Changing a minibinder against a DUF427 protein

The target is a DUF427 domain-containing protein from Alphaproteobacteria, and the sequence here may be one domain of it. The binder is a 69-residue miniprotein with two helices joined by a long loop.

Target sequence: MFVASLGDTVIAKSEDCLVIENNIYFPENDVKTEYLFQTETLTRCPWKGMATYFDIKTMENSVKDGAWSYLRPKSKAKRIKGHIAFWKDVVVKELPAN

Starting binder: GPPPSRAEVEAELERALEELEAAVEDLPGAEEDLREDGAYPIKPRTPRVIRARRRLSRVLRRRAELARQ

Predicted complex (target, then binder):
Amino acid sequence: MFVASLGDTVIAKSEDCLVIENNIYFPENDVKTEYLFQTETLTRCPWKGMATYFDIKTMENSVKDGAWSYLRPKSKAKRIKGHIAFWKDVVVKELPAN
Amino acid sequence: GPPPSRAEVEAELERALEELEAAVEDLPGAEEDLREDGAYPIKPRTPRVIRARRRLSRVLRRRAELARQ
């Protein structure tokens, strides 16, 4: 199980995460998307495709471009479609499964 | 006409992403990576990239609007 937090606020929790290149990808349905706000930031990875980015804003904290998602991943990365990964001040911890 | 359905917006999103990938596929990568895993920024360096980014922004905005309904 993985939990993503910004300060004291849990923004995602899932037993169905994917681990790719030391990034934890949460299924979108397990993420509190009310805290995520699309930005104009875009990146490209040659084998995963193009990532779109979100600001994360909670009552207590905010992080610019703190999350990304590959909405149309390339063939070798198709599994990450519909998943969201976090970085910067977002803390991702692995916990024992229930 | 009527507003697009969620399925129509998702199809437009797929096409917008495909066009942006085609626009950047043969361009050299950025001089700097954004993340440690090697993802690099997509810069608006050609008219095709500029148009594809604008198209994607419009679709993403509509997708977000539908998610609030």
């Amino acid at each position: 199980m993985f939990v993503a937090s910004l300060g004291d606020t849990v923004i995602a929790k899932s037993e169905d995460c994917l681990v790719i290149e030391n990034n934890i990808y949460f299924p979108e349905n397990d993420v509190k998307t009310e805290y995520l706000f699309q930005t104009e930031t875009l990146t490209r990875c040659p084998w995963k495709g193009m990532a779109t980015y979100f600001d994360i804003k909670t009552m207590e904290n905010s992080v610019k471009d703190g999350a990304w998602s590959y909405l149309r991943p390339k063939s070798k990365a198709k599994r990450i479609k519909g998943h969201i990964a976090f970085w910067k001040d977002v803390v991702v911890k692995e916990l024992p499964a229930n | 006409g009527p507003p697009p359905s969620r399925a129509e917006v998702e199809a437009e999103l797929e096409r917008a992403l495909e066009e942006l990938e085609a626009a950047v596929e043969d361009l050299p990568g950025a001089e700097e990576d954004l993340r440690e895993d090697g993802a690099y920024p997509i810069k608006p360096r050609t008219p095709r990239v500029i148009r594809a980014r604008r198209r994607l922004s419009r679709v993403l905005r509509r997708r977000a609007e539908l998610a609030r309904q």

The site spans strands and loops of the target. A stretch from Q38 to P46 presents acidic E40, hydrophobic L42 and basic R44, while M50, Y53, W68, L71 and W87 offer further nonpolar surface, and R72 and K74 add positive charge. All structures and binding effects here are model predictions, so experiments might show something different.

Each design is made from the best one so far, called the template, and compared with it. Changes are always to binder residues.

The first design makes V24→E in helix 1, where valine only grazes target R44. The change is predicted to be very harmful. Glutamate lies against R44 and forms a salt bridge with it, so the contacts do not explain the result.

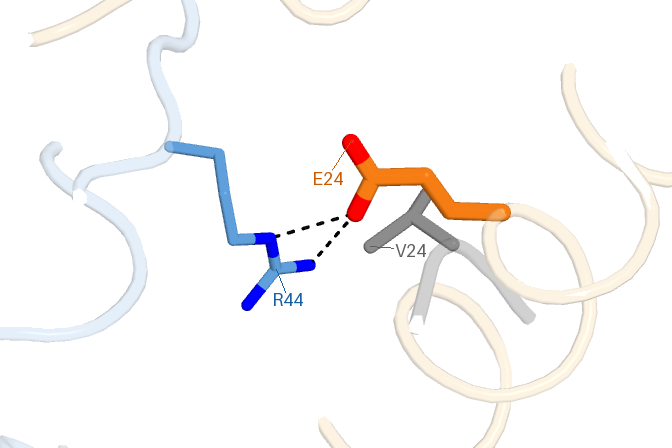
V24→E beside target R44, with the old side chain in gray, the new one in orange and the target in blue. In every panel, a dashed line is a polar contact in that particular model; only those that persist from model to model count as bonds in the text.

The next design combines E14→D and Y40→D. In helix 1, E14 forms a salt bridge with target R72. In the loop, Y40 rests on target R44 and P46 and hydrogen-bonds to R44, including backbone to backbone. Together the changes are predicted to be strongly deleterious, and no reliable bound arrangement emerges. Replacing an aromatic ring with a small charged group may undermine the backbone pairing, though this design cannot separate the two changes.

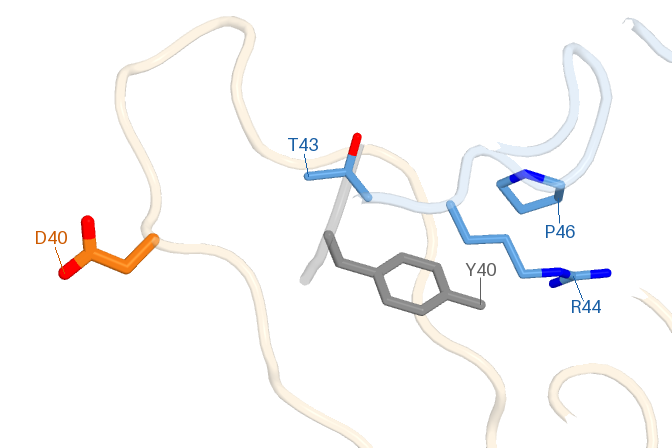
Y40→D laid onto the template's pose, with target T43, R44 and P46.

L17→R alters a helix 1 leucine nestled against target M50, L71 and R72. It is predicted to be very harmful. The binder cannot be placed with confidence, plausibly because a positive charge now occupies a greasy patch beside another arginine.

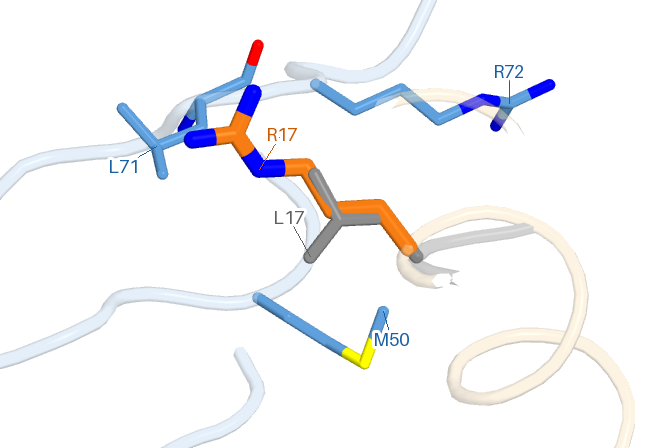
L17→R laid onto the template's pose, with target M50, L71 and R72.

L13→F and I42→F enlarge two hydrophobic residues. L13 in helix 1 touches target L71, while I42 in the loop pairs its backbone with target L42 and contacts target L42, T43, R44 and M50. The combination is predicted to be neutral and is not kept. Both rings retain most of the old contacts, but the binder shifts, its residues 17 and 42 leave target M50, and its E21 replaces E14 in a salt bridge to target R72. Gains and losses may cancel.

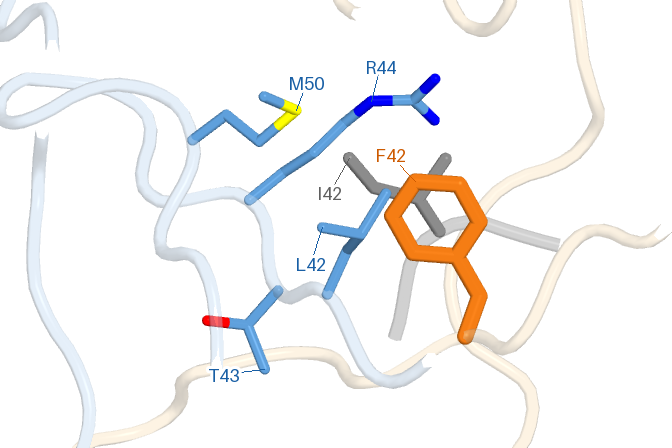
I42→F with target L42, T43, R44 and M50.

Another design joins E21→L and L34→P. E21 in helix 1 touches target M50 and forms salt bridges with R44 and K74; L34 in the loop lies against target T43, Y53 and W87. The pair is predicted to be severely deleterious, leaving no dependable pose. Lost charge pairing, a loop distorted by proline, or both could be responsible.

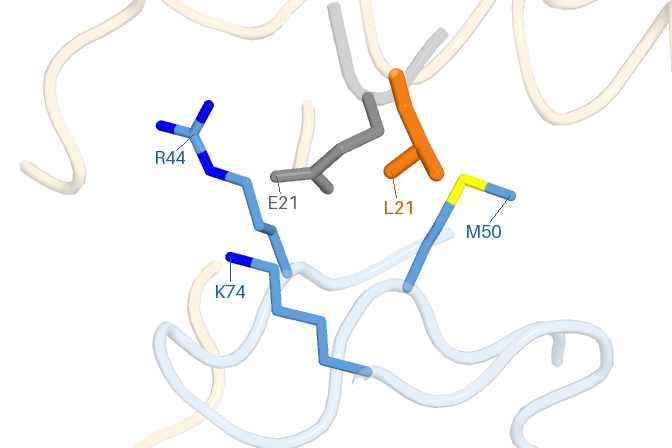
E21→L with target R44, M50 and K74.

I42→L moves a branch in the side chain that meets target L42, T43, R44 and M50. This is predicted to be harmful. Leucine keeps the backbone hydrogen bond but loses touch with T43 and R44, suggesting that isoleucine's shape fits the strand better. Phenylalanine, in the neutral design, keeps both of those contacts.

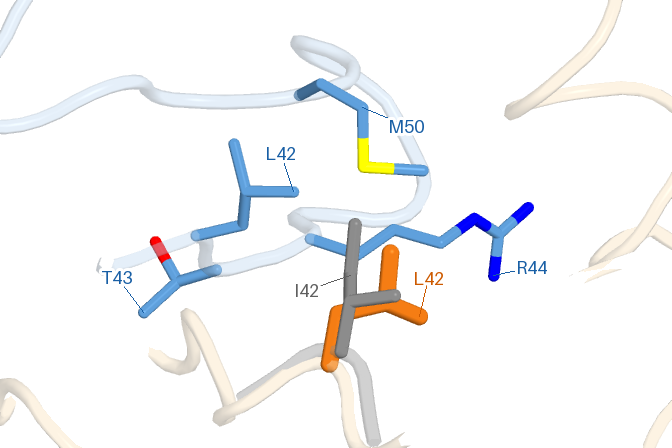
I42→L with target L42, T43, R44 and M50.

In helix 2, S57→N replaces a serine that hydrogen-bonds to target E40. The change is predicted to be beneficial, and this design becomes the template. Asparagine rests against E40 without that bond. A somewhat larger polar side chain may simply fill the space better.

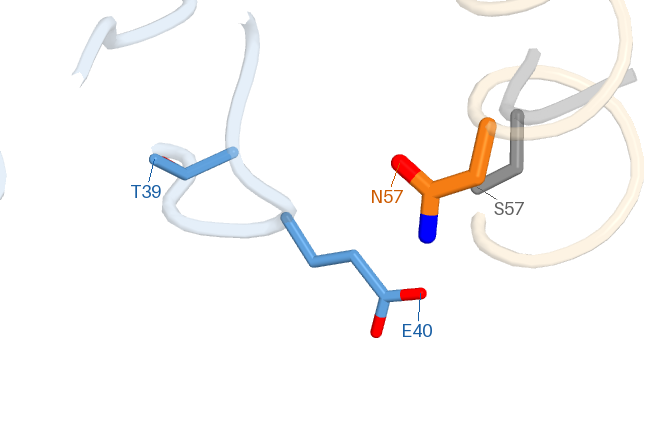
S57→N with target T39 and E40.

E36→P changes a loop residue with no lasting target contact. It is predicted to be deleterious. Proline reaches target W87 and its backbone bonds to target N23, but binder L34 leaves target T43 and Y53, and binder L17 leaves target L71. The rigid ring may force a less suitable loop shape.

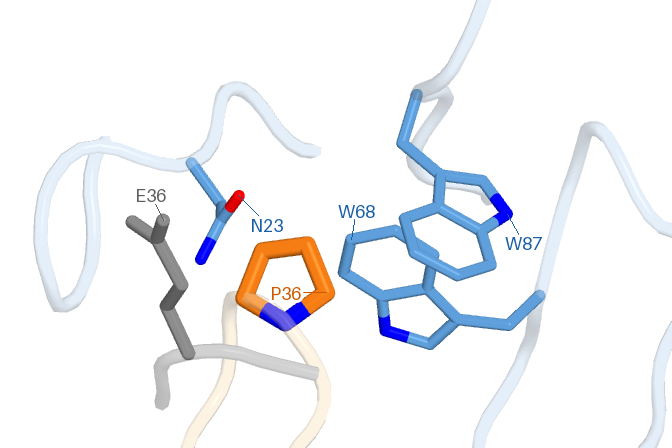
E36→P with target N23, W68 and W87.

V24→Y and D37→W introduce two large rings. V24 barely reaches target R44, while D37 in the loop hydrogen-bonds to target N23, forms a salt bridge with target K48 and sits against the like-charged target E21. The changes are predicted to be very harmful, and the binder's position becomes uncertain. Crowding at either place or the loss of aspartate's polar partners could account for it.

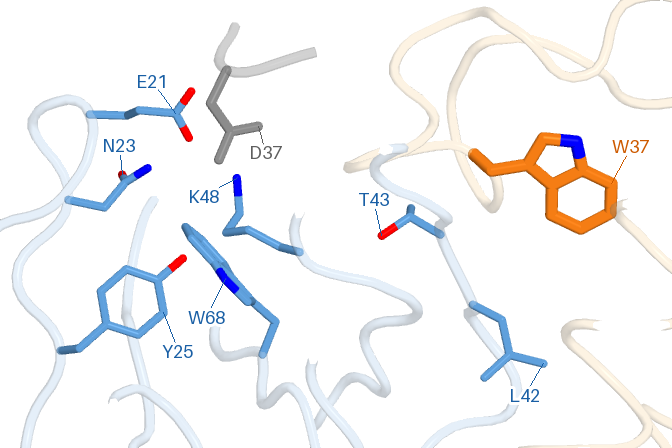
D37→W laid onto the template's pose, with target residues including E21, N23, K48 and W68.

G29→D adds a side chain at a loop position that has no steady partner. It is predicted to be helpful and joins N57 in the template. Aspartate forms a salt bridge with target R44, which also gains hydrogen bonds to the backbone of binder V24 and L27. Binder E21 turns from target R44 and K74 to R72. The benefit probably comes from the loop gathering around the arginine.

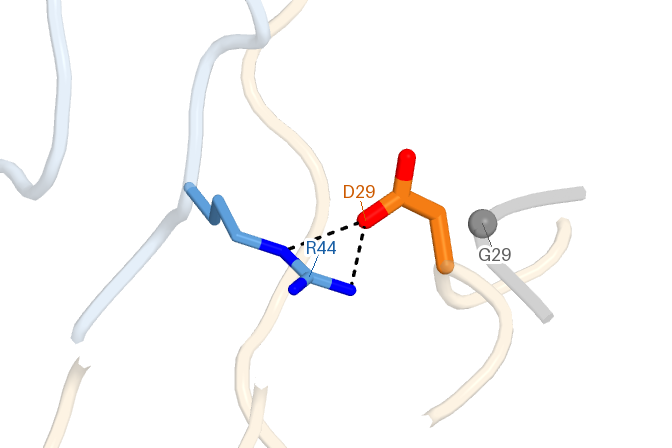
G29→D with target R44.

L27→S shrinks a loop residue whose backbone now bonds to target R44. The change is predicted to be strongly deleterious. That bond disappears, as does the one from binder V24, although binder E25 gains a salt bridge to R44. The leucine side chain may therefore help by holding the loop in shape.

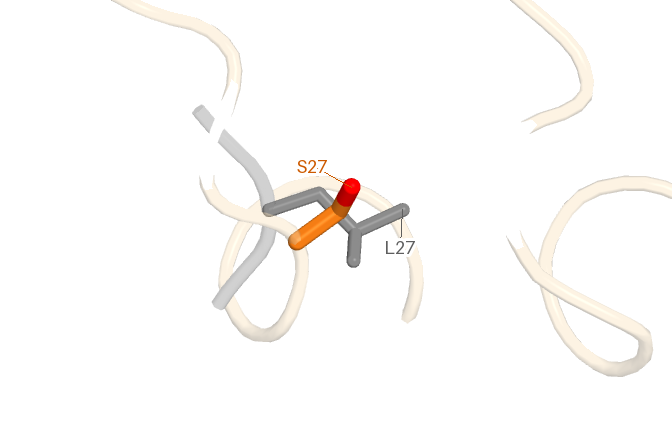
L27→S, with no target residue near enough to draw.

E36→P is next made on the current template, where E36 still lacks a steady partner. Again it is predicted to be harmful. Proline meets target W87 and binder D37 gains hydrogen bonds to target W68 and Y70, while binder L34 leaves target T43 and Y53. The new contacts apparently do not repay the cost of constraining the loop.

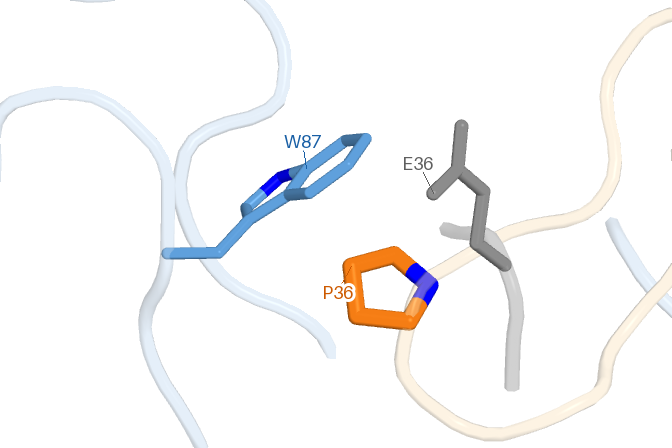
E36→P with target W87.

R35→M replaces a loop arginine that hydrogen-bonds to target Y53 and Y70, lies on W68 and W87, and sits near the target's positive K48. It is predicted to be deleterious. Methionine touches target T43 and W87 but makes neither hydrogen bond, a loss that seems to outweigh any relief from charge repulsion.

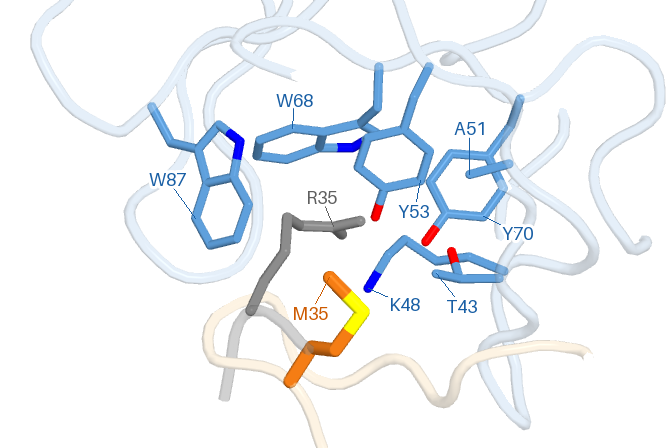
R35→M with target residues including T43, K48, Y53, W68, Y70 and W87.

E14→D, now alone, shortens the acid that rests on target R72 and pairs with its charge. It is predicted to be harmless, and the template stays as it is. Aspartate loses the packing but keeps the salt bridge, so charge may matter more than length here. This points to Y40→D as the likelier cause of harm in the earlier pair, though the template has since changed.

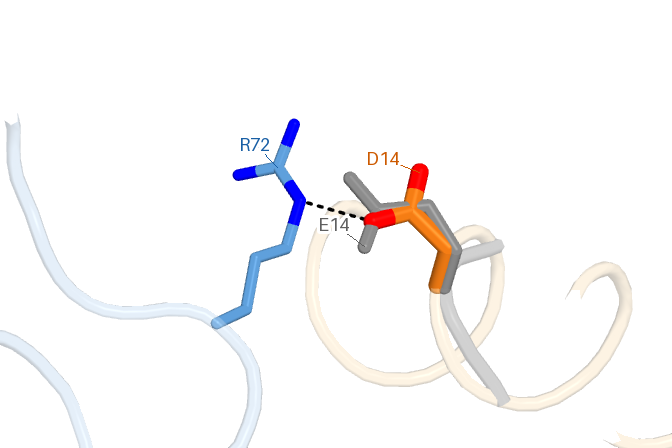
E14→D with target R72.

L27→V and R35→L alter both the residue whose backbone bonds to target R44 and the arginine among the target's aromatic rings. The combination is predicted to be very harmful. Valine preserves the backbone bond, but leucine at 35 merely brushes target T43. Losing the arginine's contacts probably contributes, as with methionine, and valine may add a cost of its own.

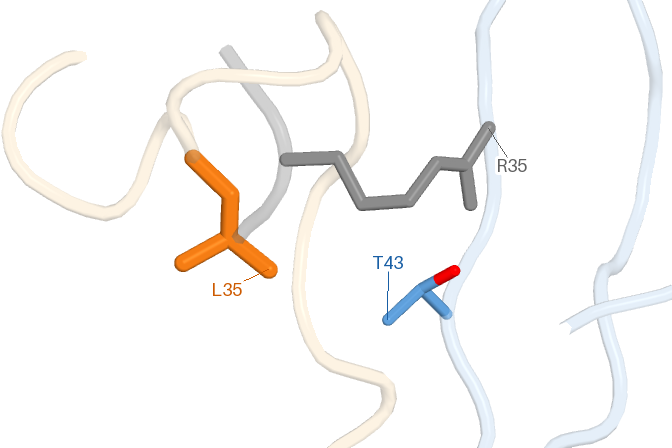
R35→L with target T43, the old binder laid onto the new pose.

L27→V is then paired with R61→N. L27 has its backbone bond to target R44, and R61 in helix 2 only skims target E40. This design is predicted to be deleterious. The backbone bond survives, N61 has no steady contact, and binder Y40 slips off target P46. Valine may subtly reshape the loop, or a positive charge near E40 may be missed; neither change is isolated.

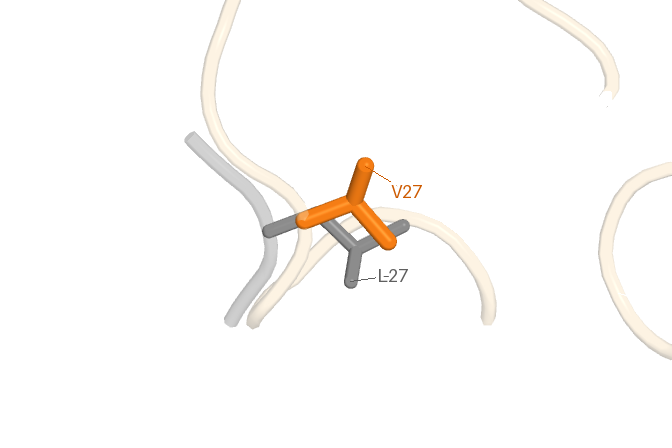
L27→V, with no target residue near enough to draw.

E25→D and D29→F come together. E25 in helix 1 scarcely contacts target R44, whereas D29 forms a salt bridge with it. The pair is predicted to be beneficial and enters the template. D25 has no steady contact, while F29 covers target R44, C45 and P46, and the backbone of binder P28 gains a bond to R44. Further along the loop, binder L34 leaves target T43 and Y53, and binder D37 bonds to Y53. A ring against arginine and proline plausibly offers more than an exposed salt bridge, but the credit cannot be divided between the changes.

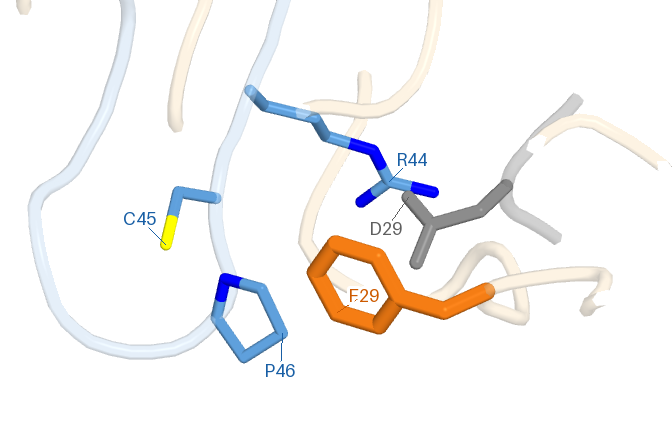
D29→F with target R44, C45 and P46.

L20→F and N57→M enlarge a helix 1 residue touching target M50 and a helix 2 residue touching target E40. They are predicted to be strongly harmful. Both new side chains keep those partners and also reach target L42, but binder L17 and E21 leave target M50, and binder I42 loses its backbone bond to target L42. The added bulk may wedge the interface apart.

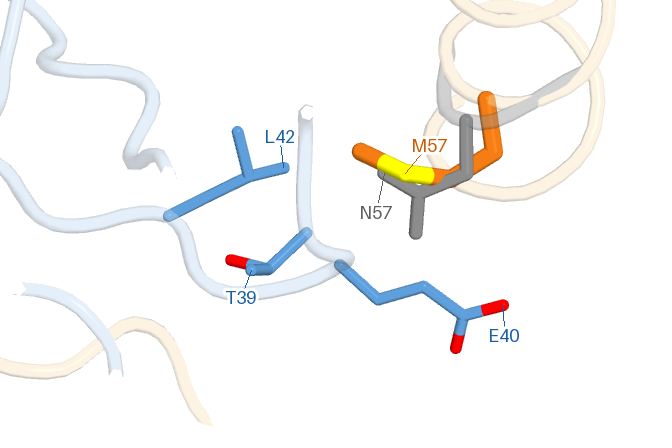
N57→M with target T39, E40 and L42.

The best design overall carries E25→D, G29→F (by way of aspartate) and S57→N, and is predicted to be a far better binder than the start, with a confidently modelled interface.

Final binder: GPPPSRAEVEAELERALEELEAAVDDLPFAEEDLREDGAYPIKPRTPRVIRARRRLNRVLRRRAELARQ

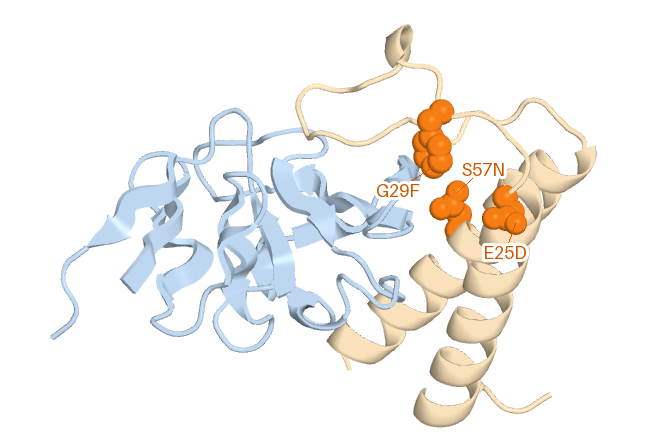
The final complex, with the target in pale blue, the binder in pale orange and the side chains that differ from the start as orange spheres.

The predictions favor a binder whose loop follows the target strand from L42 to C45. Binder Y40 and I42 pair with its backbone, and isoleucine does better than leucine at 42. The backbone of binder V24, L27 and P28 surrounds target R44, with leucine preferred at 27. Position 29 benefits from a side chain that engages R44, either an acid or, in the best design alongside D25, an aromatic ring.

On helix 1, the predictions favor hydrophobic residues at 13, 17 and 20 against target M50 and L71, and acids at 14, 18 and 21 around target R72, with either acid serving at 14. On helix 2, R53 and L56 cover target L42, while N57 and R61 meet target E40. They disfavor arginine at binder position 17, glutamate at 24, serine at 27, proline at 36 and nonpolar replacements for R35. Paired changes also suggest caution with aspartate at 40, leucine at 21 with proline at 34, and extra bulk at 20 with 57 or at 24 with 37, so a larger side chain is best judged by what it displaces as well as what it touches.